User: The target's only tryptophan sits in a long helix, among both greasy and charged side chains. What makes a good binder for that surface?

The target is a phasin family protein from Ectothiorhodospiraceae: MSEKKKEAVMGGVQNPFKSDQAVGFYNAMLEQTIRTNRVIARGVERVAREQMGWTESAIESTRPLAAVKQPSEALALQTNFAMSMSESFVAAAGRIAEIQRETGSEMKDILVDSIKAFNDSLPKTA

The starting binder is a three-helix minibinder: SSDFRRVARDNPSLYRLVSSEIDVIEQPLRSLARNAESGEDRRRARRLLRELDELARELFRRA

Folding the sequences together gives this model.
Amino acid sequence: MSEKKKEAVMGGVQNPFKSDQAVGFYNAMLEQTIRTNRVIARGVERVAREQMGWTESAIESTRPLAAVKQPSEALALQTNFAMSMSESFVAAAGRIAEIQRETGSEMKDILVDSIKAFNDSLPKTA
Amino acid sequence: SSDFRRVARDNPSLYRLVSSEIDVIEQPLRSLARNAESGEDRRRARRLLRELDELARELFRRA
């Protein structure tokens, strides 16, 4: 049996600066770092998927050019393409902005949790 | 297809416009194919690049 297990079982009265407290604080900081990396990675992946969706739409909007027989048909398609892709780009940009705001909110929550954990690890003045 | 190449032959600005649009689509896909974090996203980007390349060949190769 380890000394750590005995201390937990007895509800040990410990100085907050002992090595067990330092290990607990270190593990909490490590957990917050892992959470932050996971949030960033998810945000990056969501943005990538929006970019791919936009490019897929652009490819599908370009395909009709293959059947064009006259310059006027090509011009009409390219005019509609420019208008449609501008609208699609703005919509994708809006969704990316939403993703970034949500990712920032999750990171803020992690920061708040980290500040609380740090404050909880400090000796009280009273 | 070959029809577009024939039309574009007499309209160089149209050829350049469509060629530029294909380049604009291709750039983010090449970056994602190389740099996307998940393998699934990289595979999807490579698939879209193949579709774009096939479309470009259809537009510019059949005279």

Expert: All structures and binding effects here are model predictions, and experiments might disagree. Each round changes the binder and is compared with the parent, the best design so far.

User: Round 1 makes S1V, L14Q, I25K and E37S. In helix 2, L14 touches target A74, and I25 covers T55, A58 and I59. In the loops, S1 grazes target A66 and E37 lies near E45.

Expert: This is expected to hurt badly. K25 meets target W54, T55 and A58 but leaves I59, and Q14 shifts to Q78. A charge on that largely nonpolar patch may be costly.

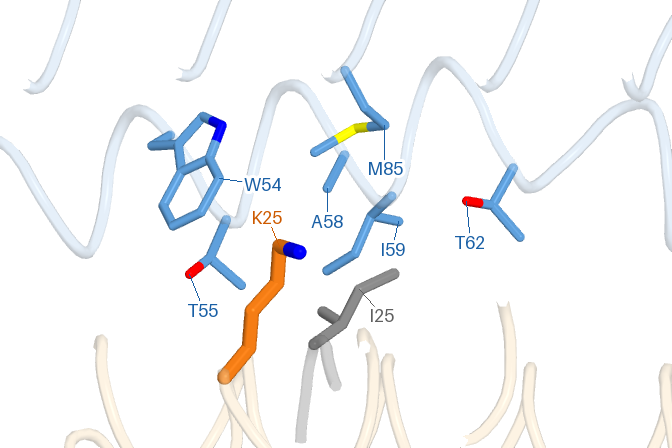
I25K beside target W54, T55, A58 and I59, with the old side chain gray, the new one orange and target residues blue. Each close-up shows one of several predicted models, with close polar atoms joined by dashes; the text follows the consensus of the predictions, so the two can differ.

User: Round 2 tries D3S and E21R. D3, near the N-terminus, pairs with target K69. E21, in helix 2, hydrogen-bonds to target Q78 and touches F81.

Expert: The pair is expected to help, and becomes the parent. S3 gives up the salt bridge, while R21 keeps both partners and adds a hydrogen bond to target T62. Arginine's reach probably suits this mixed polar and aromatic spot.

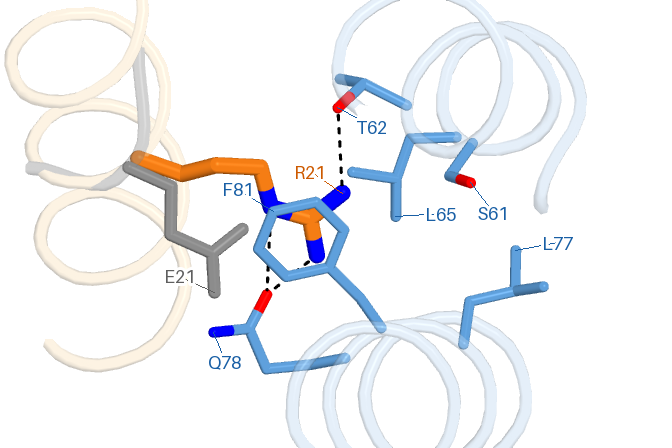
E21R among target T62, Q78 and F81.

User: Round 3 brings V7I, N11H, P28I and D41S. V7, in helix 1, lies along the target's V68 to P71 stretch, and N11 touches P71. P28 skims target T55, while D41 pairs with R49 and touches M52.

Expert: These are expected to help and are all carried forward. I7 and H11 keep the same partners, I28 rests against target T55, and S41 hydrogen-bonds to E45 instead. Replacing proline may also steady helix 2, though no change is tested alone.

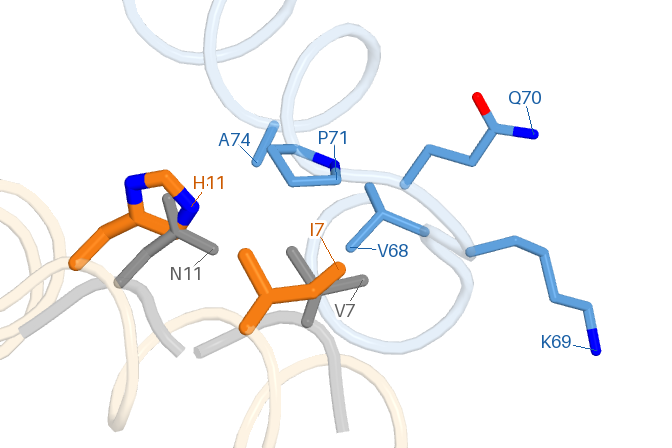
V7I and N11H along target V68, K69, Q70 and P71.

User: Round 4 has H11Q, V24F and E37P. H11 touches target P71, V24 in helix 2 has no steady partner, and E37 meets A41, V44 and E45.

Expert: The set is expected to help, making a new parent. Q11 lets go, F24 reaches target W54 and F89, and P37 sits against V44 and E45. Added aromatic contact and one less acid near E45 could both contribute.

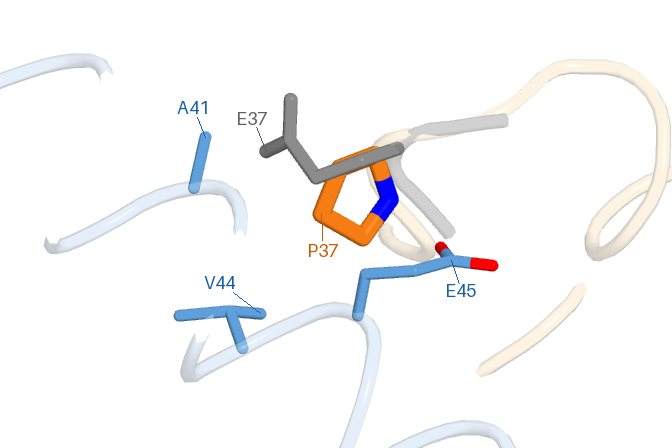
E37P beside target A41, V44 and E45.

User: Round 5 is F4Y, A36E and L52I. F4, in helix 1, touches target L65, loop residue A36 brushes E45 and A48, and L52, in helix 3, touches I59.

Expert: They are expected to hurt. Y4 adds target V68 and I52 keeps I59, but E36 puts an acid near E45, which loses contacts with binder P37 and S38. Repulsion is a plausible cause.

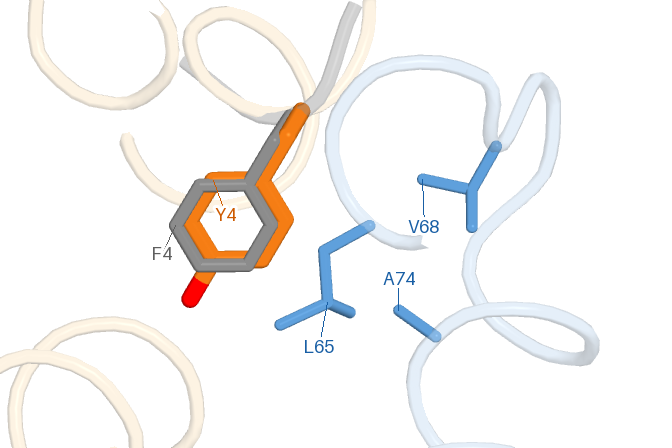
F4Y near target L65, V68 and A74.

User: What about round 6, with L14F, L17I, L32E and L52V? L14 and L17 touch target Q78. L32, late in helix 2, covers A48, Q51 and M52, and L52 meets I59.

Expert: Little difference is expected, so the parent stays. F14 moves to target A74 and L75, I17 loosens, and V52 keeps I59. E32 still touches target A48 and M52, perhaps through its nonpolar stem.

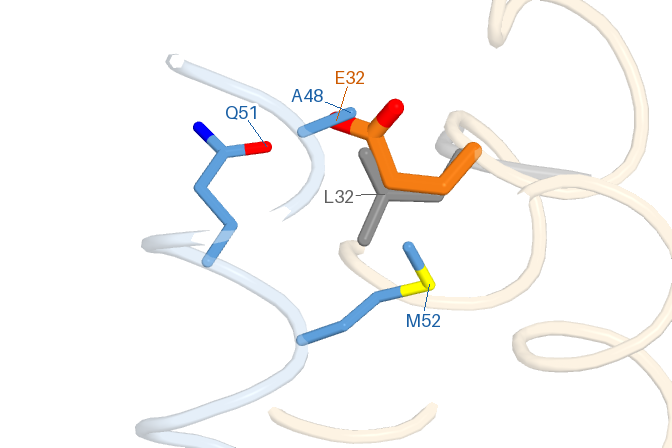
L32E beside target A48, Q51 and M52.

User: Round 7 combines R21I and L32F. R21 bonds to target T62 and Q78 and leans on F81, while L32 covers A48, Q51 and M52.

Expert: This is expected to hurt considerably. I21 touches target F81 and M85 without the hydrogen bonds, F32 keeps the same partners, and binder F24 loses target F89. Lost bonds or added bulk could be responsible.

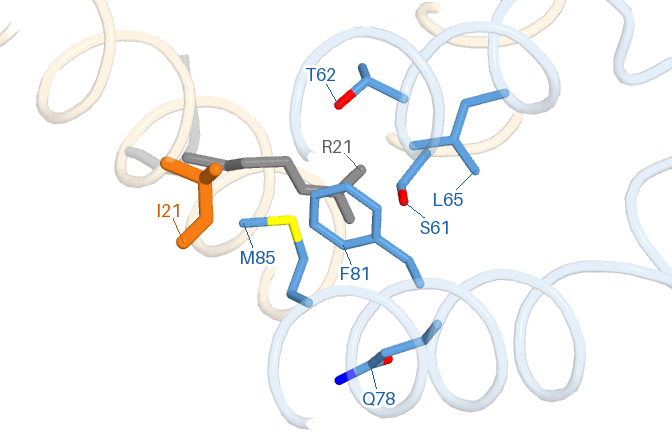
R21I among target T62, Q78, F81 and M85.

User: Round 8 joins R21V with R44Y, E51D and L55Y in helix 3. R21 bonds as before, R44 pairs with target E56, E51 pairs with R63, and L55 touches T62 and R63.

Expert: The expected effect is about neutral. V21 keeps only target F81 and D51 disengages, but Y44 hydrogen-bonds to E56 and Y55 to T62. The tyrosines may compensate, so arginine is apparently not indispensable at 21.

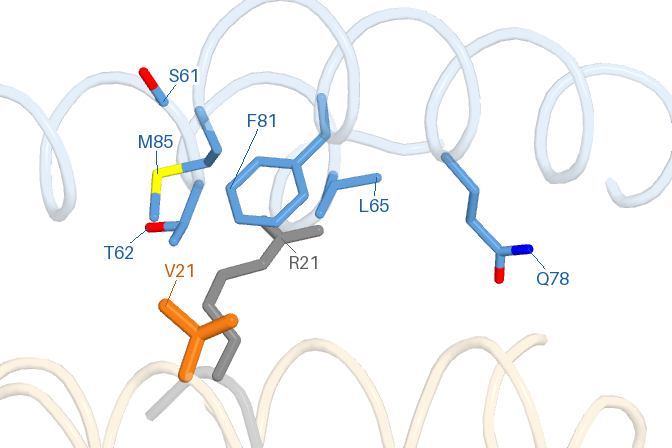
R21V near target T62, Q78 and F81.

User: Round 9 makes L17I, I25H, A36E and E58R. L17 touches target Q78, I25 covers T55, A58 and I59, A36 brushes E45, and E58, in helix 3, touches A66.

Expert: The combination is expected to hurt severely. The binder cannot be placed reliably, so its contacts are unknown. A polar ring at 25 and an acid near target E45 are both suspects.

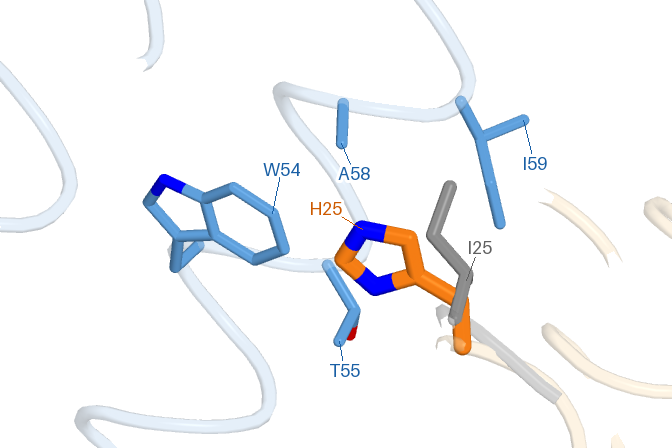
I25H, overlaid on the parent's pose, with target W54, T55, A58 and I59.

User: Round 10 tries L14A and R21F. Both old residues contact target Q78, and R21 also holds T62 and F81.

Expert: These are expected to hurt. A14 hardly reaches Q78, while F21 spreads across target W54, A58, F81 and M85. The new packing seems not to repay the lost hydrogen bonds and weaker hold on Q78.

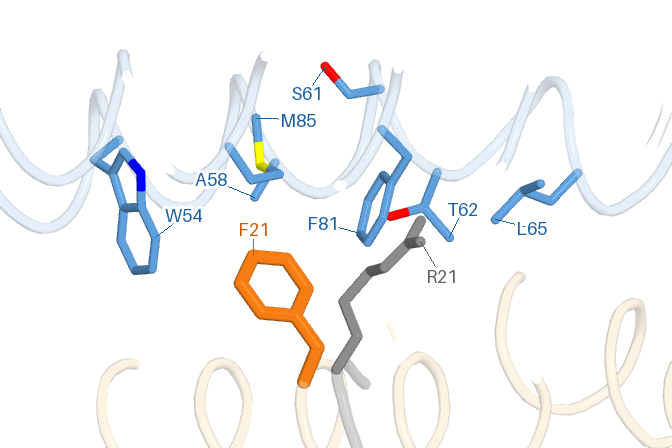
R21F among target W54, A58, F81 and M85.

User: Round 11 has S2Y, V18F and A45L. S2 grazes target V68 and K69, V18 in helix 2 touches L65, and A45 in helix 3 skims M52.

Expert: The trio is expected to hurt. F18 adds target A74 and Q78, and L45 settles against M52, but binder F24 loses target F89 and I25 loses T55. Extra bulk may shift helix 2.

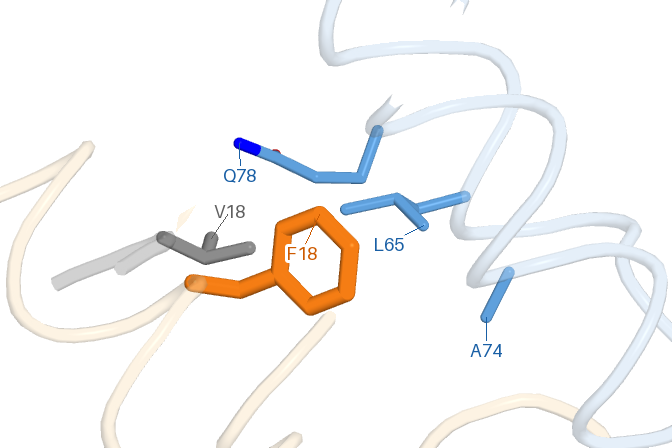
V18F beside target L65, A74 and Q78.

User: Round 12 brings E40L, E58D and L59Y, all in helix 3. E40 pairs with target R49, E58 touches A66, and L59 covers L65 and A66.

Expert: They are expected to hurt a great deal. L40 and D58 have no steady partners, and Y59 keeps only target A66. Losing both the salt bridge and this grip on L65 probably weakens the helix's hold at each end.

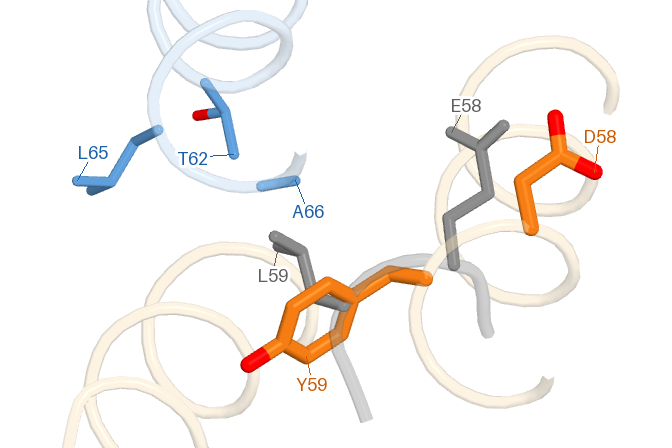
L59Y and E58D near target T62, L65 and A66.

User: Round 13 is S3A, F4Y, A45Q and E58R. S3 grazes target V68, F4 touches L65, A45 skims M52, and E58 meets A66.

Expert: No real change is expected, and the parent stands. A3 touches target K69, Y4 adds V68, and R58 keeps A66. These positions seem tolerant, which points away from F4Y in round 5 and E58R in round 9.

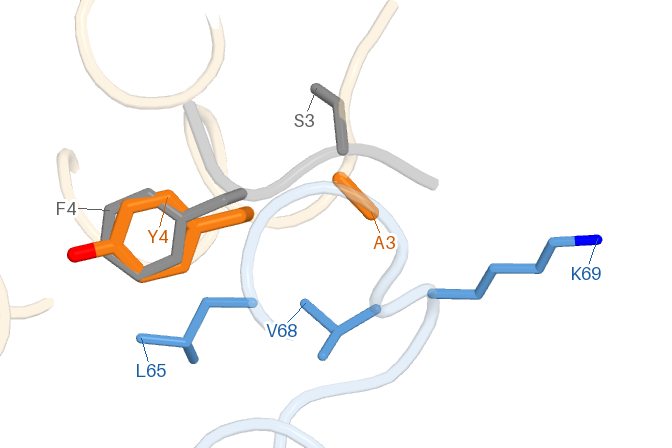
F4Y and S3A beside target L65, V68 and K69.

User: Round 14 makes I7R, R21G, L32I and S38T. I7 lines target V68 to P71, R21 bonds to T62 and Q78, L32 covers A48, Q51 and M52, and loop residue S38 bonds to E45.

Expert: This is expected to hurt. R7 shifts to target P71 and A74, G21 has no steady contact, I32 drops Q51, and T38 still bonds to E45. Glycine probably leaves a gap and loosens helix 2.

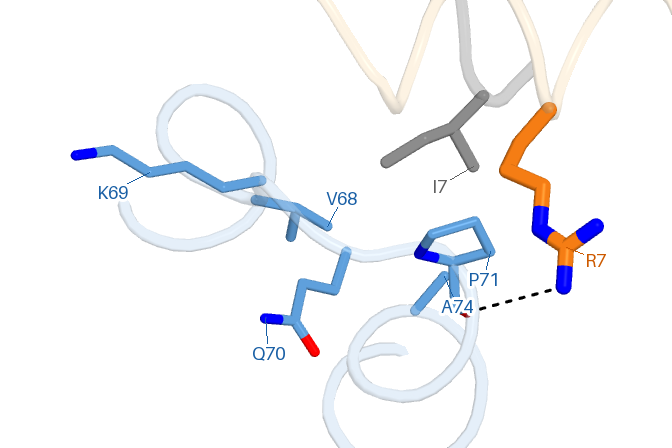
I7R along target V68, K69, Q70, P71 and A74.

User: Round 15 tries S38G, A45K, L48E and L55Y. S38 bonds to target E45, and A45 skims M52. L48, midway along helix 3, covers target M52, E56 and I59, while L55 touches T62 and R63.

Expert: The set is expected to hurt greatly, and no trustworthy placement emerges. One likely culprit is E48, which would put an acid on a greasy patch beside target E56.

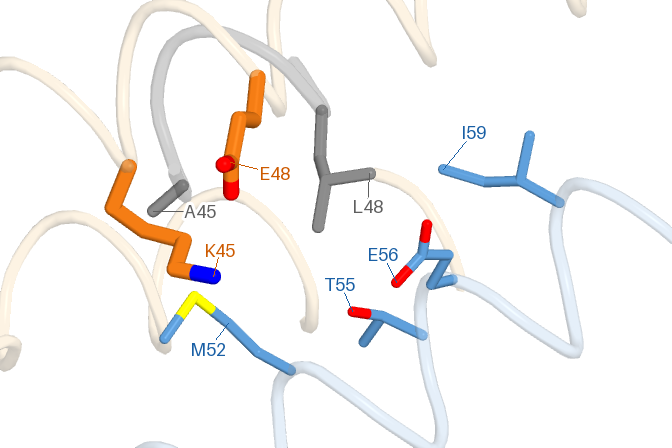
L48E and A45K, overlaid on the parent's pose, with target M52, T55, E56 and I59.

User: Round 16 pairs L48F with L59V. L48 covers target M52, E56 and I59, and L59 covers L65 and A66.

Expert: The expected effect is roughly nil. Both keep their partners, suggesting some freedom in size when these side chains stay hydrophobic.

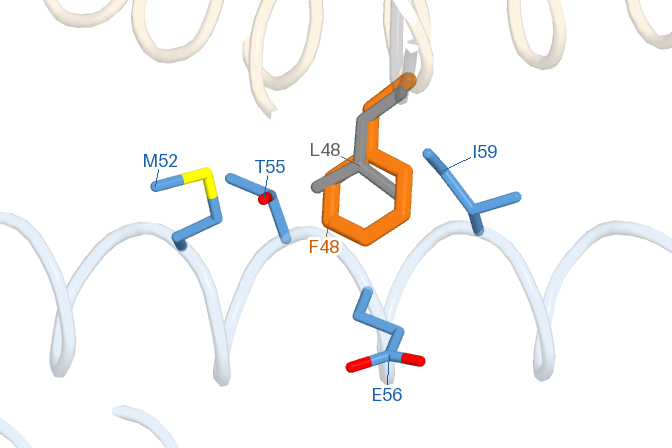
L48F against target M52, E56 and I59.

User: Which design comes out best, and what does this target want?

Expert: The round 4 design, predicted to be far better than the start, carries D3S, V7I, N11Q, E21R, V24F, P28I, E37P and D41S: SSSFRRIARDQPSLYRLVSSRIDFIEQILRSLARNAPSGESRRRARRLLRELDELARELFRRA

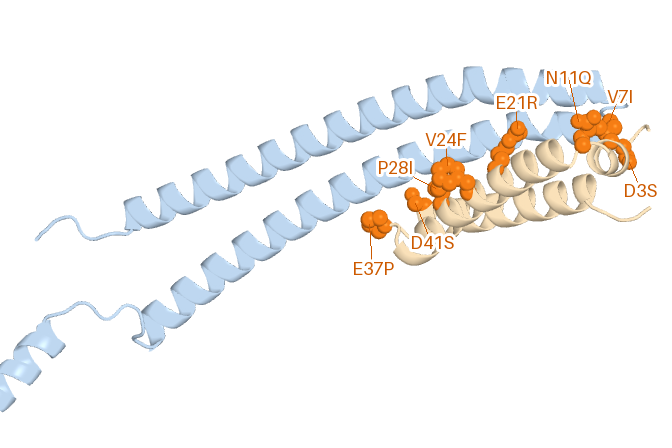
The whole final complex, with the target pale blue, the binder pale orange and side chains that differ from the start as orange spheres.

The predictions favor a hydrophobic stripe along the target's long helix. Binder I25, I28, L29, L48 and L52 cover target M52, T55, A58 and I59, while F4, V18 and L59 gather around L65. Binder I7 lines the target's V68 to P71 loop, and an aromatic at 24 reaches W54 and F89.

Around that stripe, they favor polar partners: binder R21 for target T62 and Q78, serines at 38 and 41 for E45, E40 for R49, and R44 for E56.

Since changes come in groups, the warnings are inferences. The predictions disfavor polar or charged side chains at binder 25, acids at 36 or 48, glycine at 21, and bulky rings at 18 or 59.